Side chain replacements in a minibinder against a Shewanella Hpt protein

The target was the Hpt domain-containing protein from Shewanella indica.

Target sequence: MREQLLHELLNANEADLISLKSALKDGDEDKTKSIAHKIKGAAKIISATSIVKHCEQLEQAETLEEASVYLVTLSNSLEHLAGDIRSYLSSKKKEQMDFAI

Starting binder sequence: SSEEELEEELQDFVLEVQYDLLRIYRENGGFITEEDAEKVYEYAEGEIKDFPPEIRDRAREELERILREALESQ

Structure prediction before any mutation:
């Protein structure tokens, strides 16, 4: 059950990051901030405080240039989280396979 | 139960609450209502009553923190 939810979180964050990059490339400030707000809400639920901070910076950006800088920081934080989740899931799968095999 | 087993039980509880809220958040399309939080609180409180007394107050404190933070982001 928990593993299924972690896989879903990985997929959602990847999709949101793609949408965020696209909105910023389009110069759509409202959509960019809307997506950052959505990512922030999910990050608060799981206590991912670095991601929350980076989303807040992106939401408060006054120019597209500032938003681009904060998007890079947010992207890095999401990639770090994704790496941690994948490492955890890989460890769990290896453990289960070793006992089953 | 050893102290390690109690800490693991508390962490499992925290994760379960977080995952339930995350599921609700995604089902709603990106938000949690106060009604959703009340339902999670009531179910989780029912589980806390069966916990060893050593961790009940801590579990309740974590539950209330998680719900407060989830609602503040709305």
């Amino acid at each position: 059950m928990r593993e299924q939810l972690l896989h879903e979180l990985l997929n959602a964050n990847e999709a949101d990051l793609i949408s965020l990059k696209s909105a910023l490339k389009d110069g759509d400030e409202d959509k960019t901030k809307s997506i950052a707000h959505k990512i922030k809400g999910a990050a608060k639920i799981i206590s991912a405080t670095s991601i929350v901070k980076h989303c807040e910076q992106l939401e408060q950006a006054e120019t597209l240039e500032e938003a681009s800088v904060y998007l890079v920081t947010l992207s890095n934080s999401l990639e770090h989280l994704a790496g941690d989740i994948r490492s955890y899931l890989s460890s769990k799968k290896k453990e289960q396979m070793d006992f089953a095999i | 139960s050893s102290e390690e087993e109690l800490e693991e039980e508390l962490q499992d509880f925290v994760l379960e609450v977080q995952y339930d809220l995350l599921r609700i958040y995604r089902e709603n399309g990106g938000f949690i209502t106060e009604e959703d939080a009340e339902k999670v609180y009531e179910y989780a409180e029912g589980e806390i009553k069966d916990f060893p007394p050593e961790i009940r107050d801590r579990a309740r404190e974590e539950l209330e923190r998680i719900l407060r933070e989830a609602l503040e982001s709305q």

Every verdict on binding here came from assessing a predicted structure, so structures and outcomes alike were computed rather than measured.

The first mutant carried R26->N in the binder's first helix, where arginine formed a salt bridge with target E8. The replacement improved predicted binding and set the baseline, the best design so far. Asparagine hydrogen-bonded to target K38, and a neutral side chain may have suited that positive neighbor better.

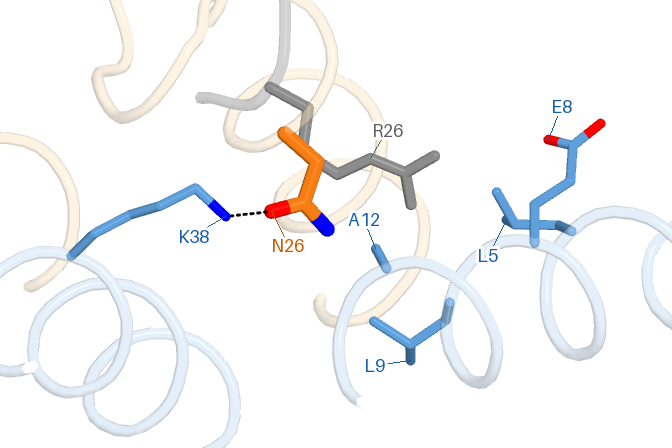
R26->N near target E8 and K38, with the old side chain gray, the new one orange and target residues blue. Throughout, dashed lines are the polar contacts of just the one model drawn; a bond that most other predictions lack is treated as absent in the text.

Binder D20, also in the first helix, had no steady contact with the target. Where D20->N was made, predicted affinity was about the same, and the baseline stood. Asparagine found no partner either, so the charge probably mattered little.

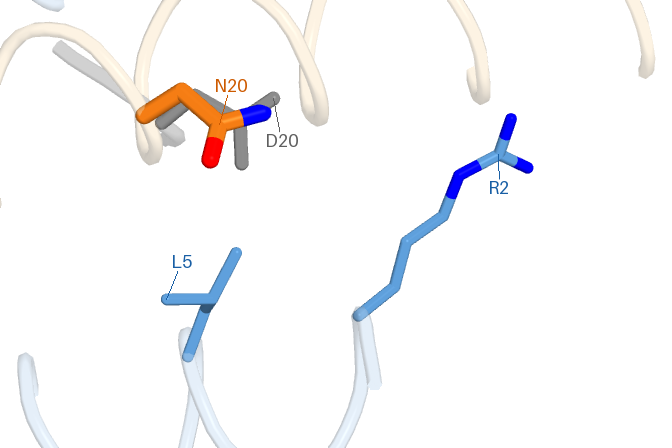
D20->N with target R2 and L5.

The binder was next altered by N26->V, at the residue hydrogen-bonded to target K38. Its modeled grip loosened greatly. No reliable bound arrangement emerged, but valine cannot make that bond and may have been a poor match for the charged surroundings.

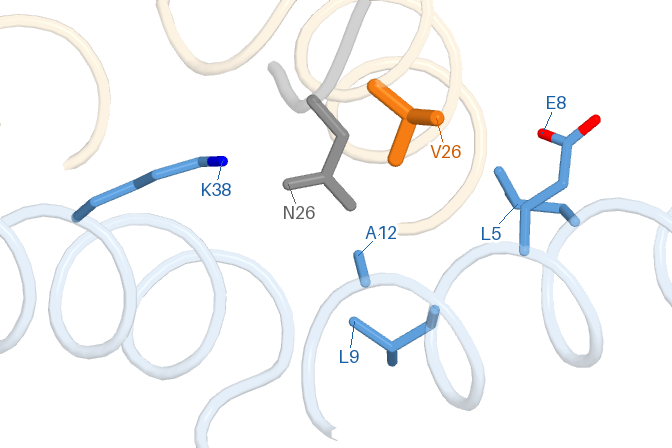
N26->V with target E8, A12 and K38.

One mutant combined L22->F, I32->M, R65->K and S73->G. Binder L22 rested against target L9 and A42, and S73 against target K44, while I32 and R65 grazed target I45 and S47, respectively. The set made predicted binding weaker. Phenylalanine also reached target L5 and E8, but the binder shifted and its Y25 lost a hydrogen bond to the backbone of target K38. The ring may have been too bulky, though no replacement could be singled out.

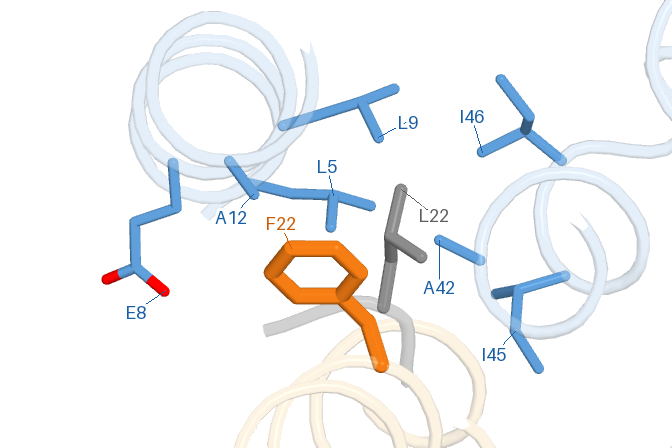
L22->F with target L5, E8, L9 and A42.

In the binder's third helix, I66->L changed a residue that only brushed target I45. It was expected to improve binding and joined the baseline. Leucine touched I45 just as lightly, while binder Y19 gained contact with target M1 and binder N26 lost its bond to target K38. These contacts did not clearly explain the gain.

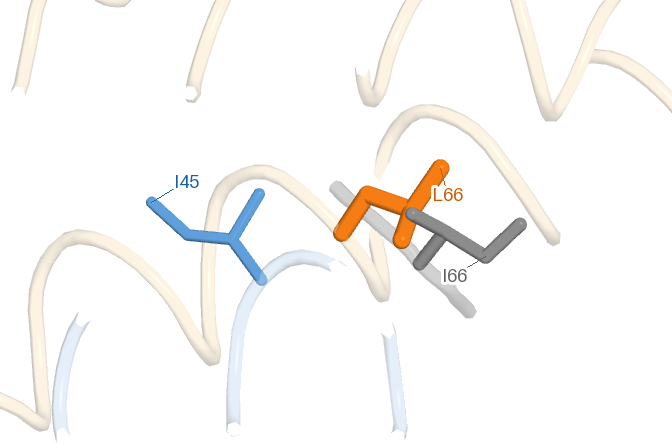
I66->L with target I45.

Next came L21->G, at a first-helix leucine lying against target I45. In the model, it appeared to impair binding severely. The binder could not be placed with confidence. Glycine offers no side chain for hydrophobic packing and tends to destabilize helices, and either effect could have contributed.

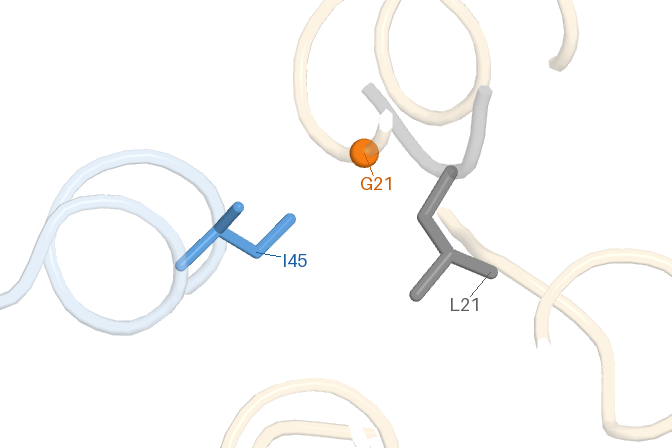
L21->G with target I45.

Binder L15 sat against target R2 before the replacement L15->F, which worsened predicted binding. Phenylalanine kept that contact, but binder Y19 parted from target M1 and binder L21 from target I45. In this baseline, accommodating the ring may have disturbed packing farther along the helix.

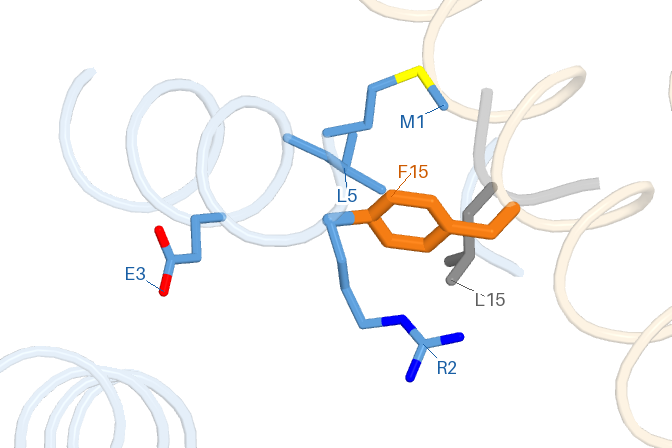
L15->F with target M1, R2 and L5.

Binder Y25, in the first helix, hydrogen-bonded to the backbone of target K38 and lay across K38, G41, A42 and I45. Where Y25->S was made, predicted affinity climbed sharply, and serine entered the baseline. It only skimmed target G41, A42 and I45, but binder Q18 now met target I45, binder F31 met target H37, and the backbone of binder E72 hydrogen-bonded to target K44. Glycine and alanine leave a target helix with a shallow face, and a large ring resting there may have held the rest of the binder away.

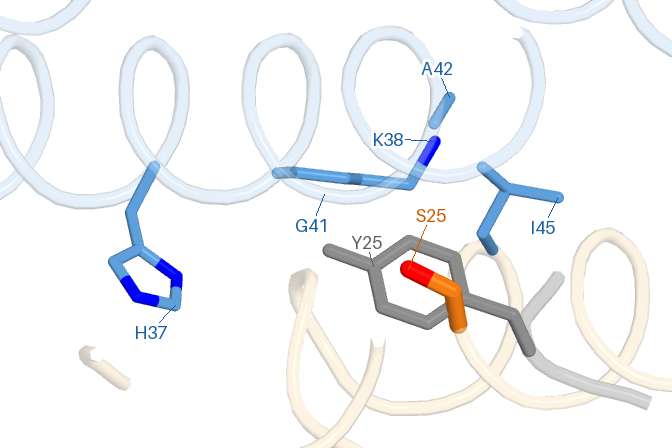
Y25->S with target K38, G41, A42 and I45.

The binder was then altered by L22->V, F31->Y, E69->A and S73->A. Its L22 contacted target L5, E8, L9 and A42, and its loop residue F31 contacted target H37. Binder E69 and S73 grazed target K44, with S73 also brushing K40. The modeled grip tightened, and all four replacements were kept. Valine settled against target L5, A42 and I45, tyrosine stayed on H37, and the alanines made only faint contact. Binder N26 gained packing with target K38, and binder A70 with target I45. Compact valine may have fitted the hydrophobic patch better, but its contribution was not isolated.

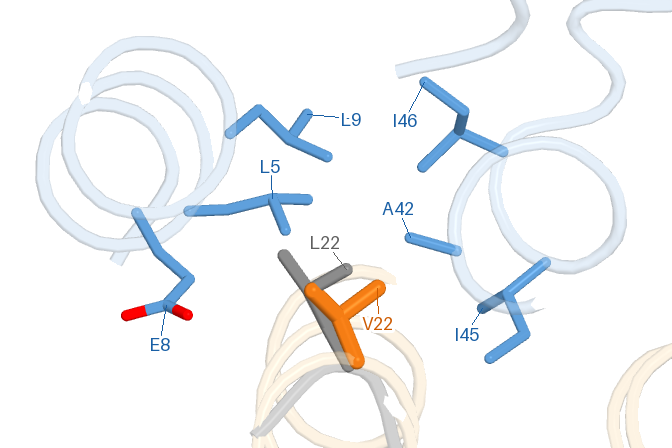
L22->V with target L5, L9, A42 and I45.

The replacement L15->I changed the binder leucine that now lay against target M1 and R2. It made predicted binding little different, and leucine stayed. Isoleucine added contact with target L5 while binder Q11 lost a hydrogen bond to target R2, possibly an even trade.

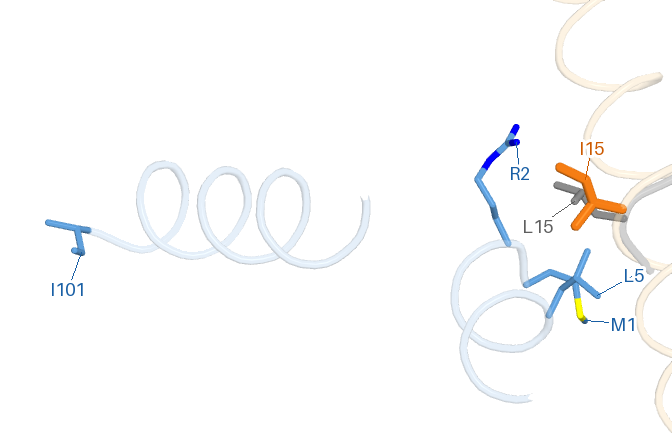
L15->I with target M1, R2 and L5.

By this point, binder N26 hydrogen-bonded to target E8 and leaned on target K38. The reversal N26->R was expected to weaken binding. Arginine reached target A12 and formed a salt bridge with target D16, but also sat against positively charged K38. That repulsion and the lost bond to E8 probably outweighed the new bridge.

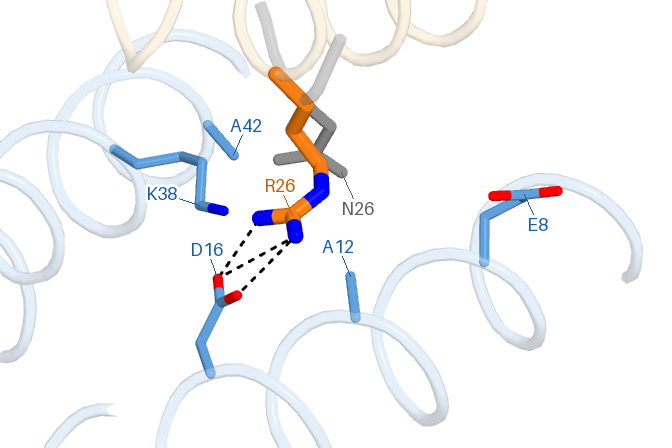
N26->R with target E8, A12, D16 and K38.

Another mutant carried L15->M, again at the leucine touching target M1 and R2. Modeled binding appeared essentially unaffected, and the baseline held. Methionine contacted target R2, L5 and L6, and the binder's own E8 formed a salt bridge with R2. Losing the bond from binder Q11 to R2, and the contact between binder Y19 and M1, may have offset those gains.

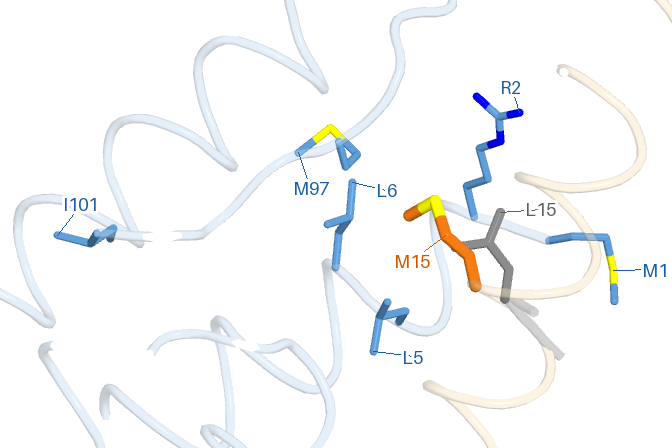
L15->M with target M1, R2, L5 and L6.

The replacements S1->P, L15->F, N26->R and L66->I came together. Binder S1 had no lasting partner, L15 touched target M1 and R2, N26 engaged target E8 and K38, and L66 brushed target I45. The combination left predicted binding about level and was not kept. Arginine again bridged to target D16 while close to K38, phenylalanine met target R2, L5 and L6, and binder E8 and D12 formed salt bridges with R2. Those bridges may have compensated for the arginine, which had been unfavorable alone.

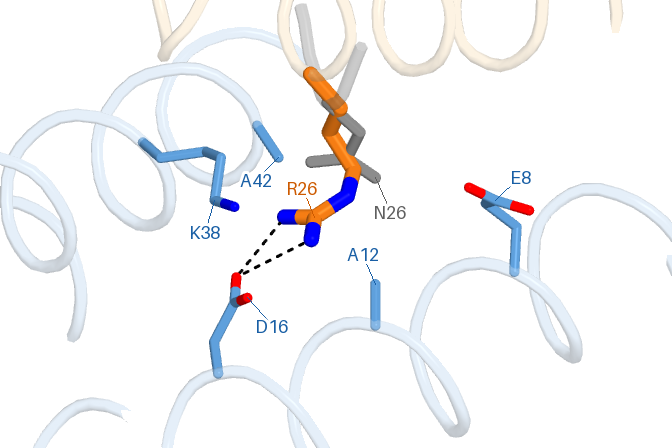
N26->R in the combined mutant, with target E8, D16 and K38.

Binder L15, still against target M1 and R2, then received L15->F alone. This time predicted affinity was preserved, and the baseline was unchanged. Phenylalanine contacted target R2 and L5, and binder Q11 lost its bond to R2. The ring's earlier cost apparently depended on the surrounding interface, which had since changed.

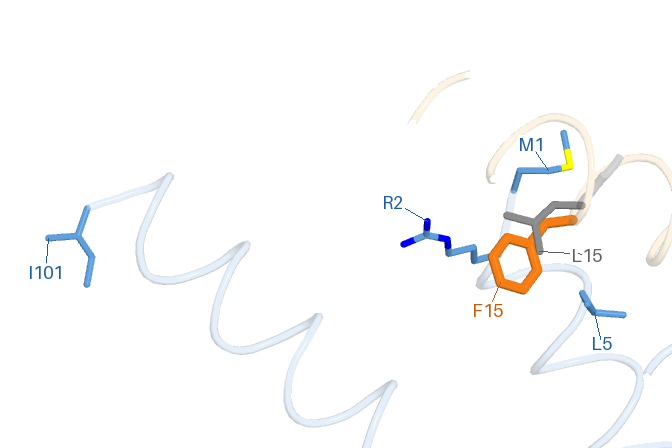
L15->F with target M1, R2, L5 and I101.

A further mutant combined L21->F, Y31->A, R65->A and L66->N. Binder L21 and Y31 rested on target I45 and H37, respectively, while R65 and L66 grazed target S47 and I45. The computed grip loosened greatly. Phenylalanine still reached I45, but the other three positions lost contact, the binder shifted, and its Q18 also left I45. Removing the ring on H37 and reshaping the hydrophobic group around I45 were both plausible causes.

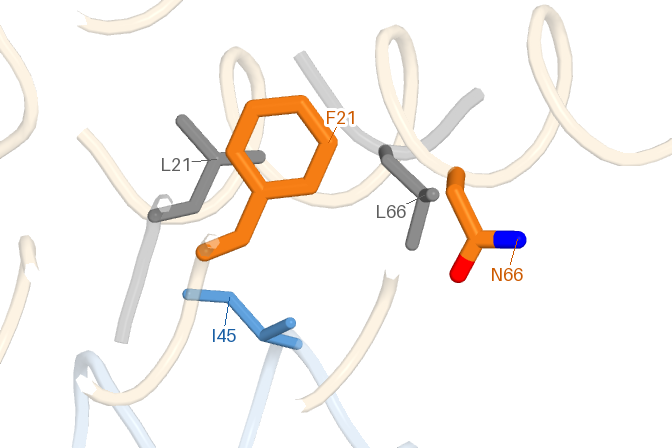
L21->F and L66->N with target I45.

The set L21->V, R23->N, S25->V and Y31->G also changed the binder residues on target I45 and H37, along with R23, which skimmed target E8, and S25, which skimmed target G41, A42 and I45. It made predicted binding much weaker. Positions 21 and 23 kept their contacts and V25 pressed on G41, but G31 lost H37. Binder Q11 lost its bond to target R2, and binder E16 and Y19 came off target M1. Extra bulk at 25 or the missing ring at 31 might have been responsible, though neither was tested alone.

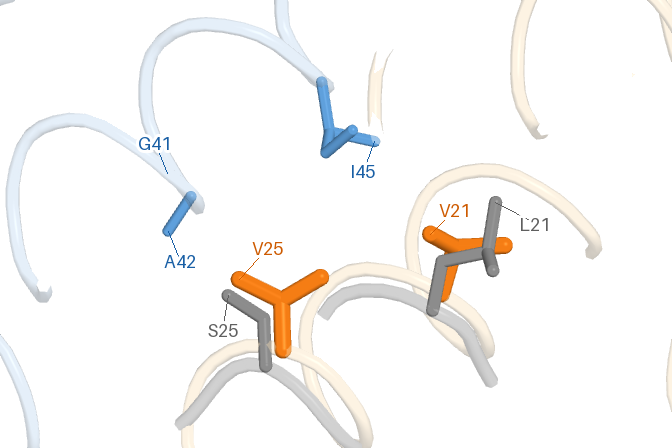
S25->V and L21->V with target G41, A42 and I45.

In the binder's loop, G30 lightly touched target H37, K38 and G41. The replacement G30->Y was expected to weaken binding greatly. No dependable complex was available to inspect. There may have been no room for a ring, or the loop may have needed glycine's backbone freedom.

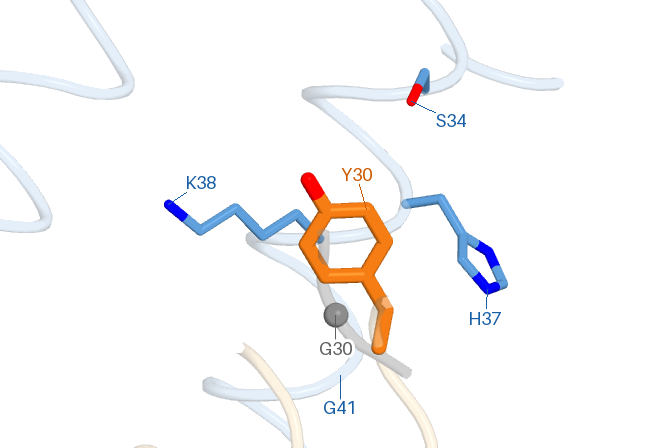
G30->Y with target S34, H37, K38 and G41.

Near the binder's C-terminus, A73->S changed a residue that grazed target K40. It appeared to leave modeled binding much as it was, and alanine stayed. Serine brushed target H37, K40 and K44. The backbone of binder A70 gained a hydrogen bond to K44 while binder N26 lost its packing with target K38, changes that perhaps balanced.

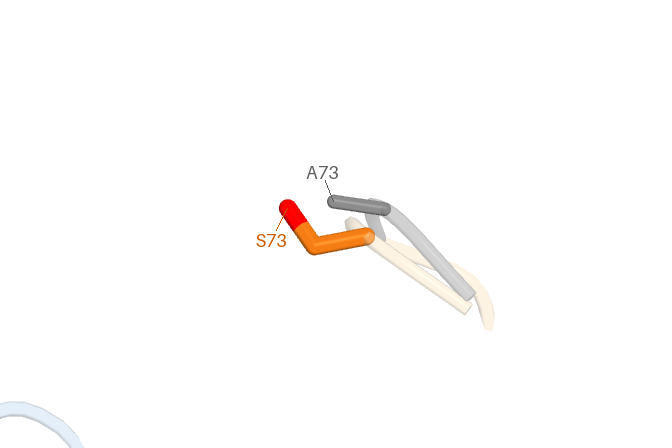
A73->S, with no target residue close enough to be drawn.

The best design carried L22->V, Y25->S, R26->N, F31->Y, I66->L, E69->A and S73->A. It was predicted to bind far better than the start, with a confidently modeled interface.

Final binder sequence: SSEEELEEELQDFVLEVQYDLVRISNENGGYITEEDAEKVYEYAEGEIKDFPPEIRDRAREELERLLRAALEAQ

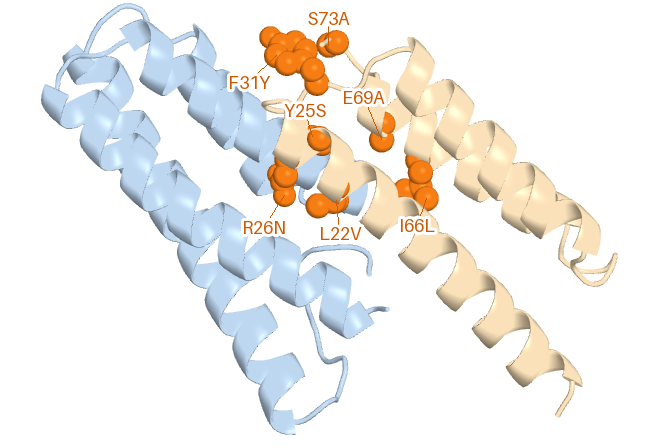
The final complex, with the target pale blue, the binder pale orange and side chains that differ from the start as orange spheres.

Overall, the predictions favored a binder that surrounded target I45 with Q18, hydrophobic L21, compact V22 and A70, with leucine nearby at 66. They favored small serine at 25, facing target G41 and A42, and neutral, polar asparagine at 26, between target E8 and K38. An aromatic ring at 31 on target H37 also looked useful, although it was only changed in combinations. Binder Q11, L15, E16 and Y19 covered the target's N-terminal end, where position 15 eventually tolerated several hydrophobic side chains, and the backbone of binder E72 held target K44. The predictions disfavored glycine at 21, tyrosine at 25 or 30, and valine or arginine at 26.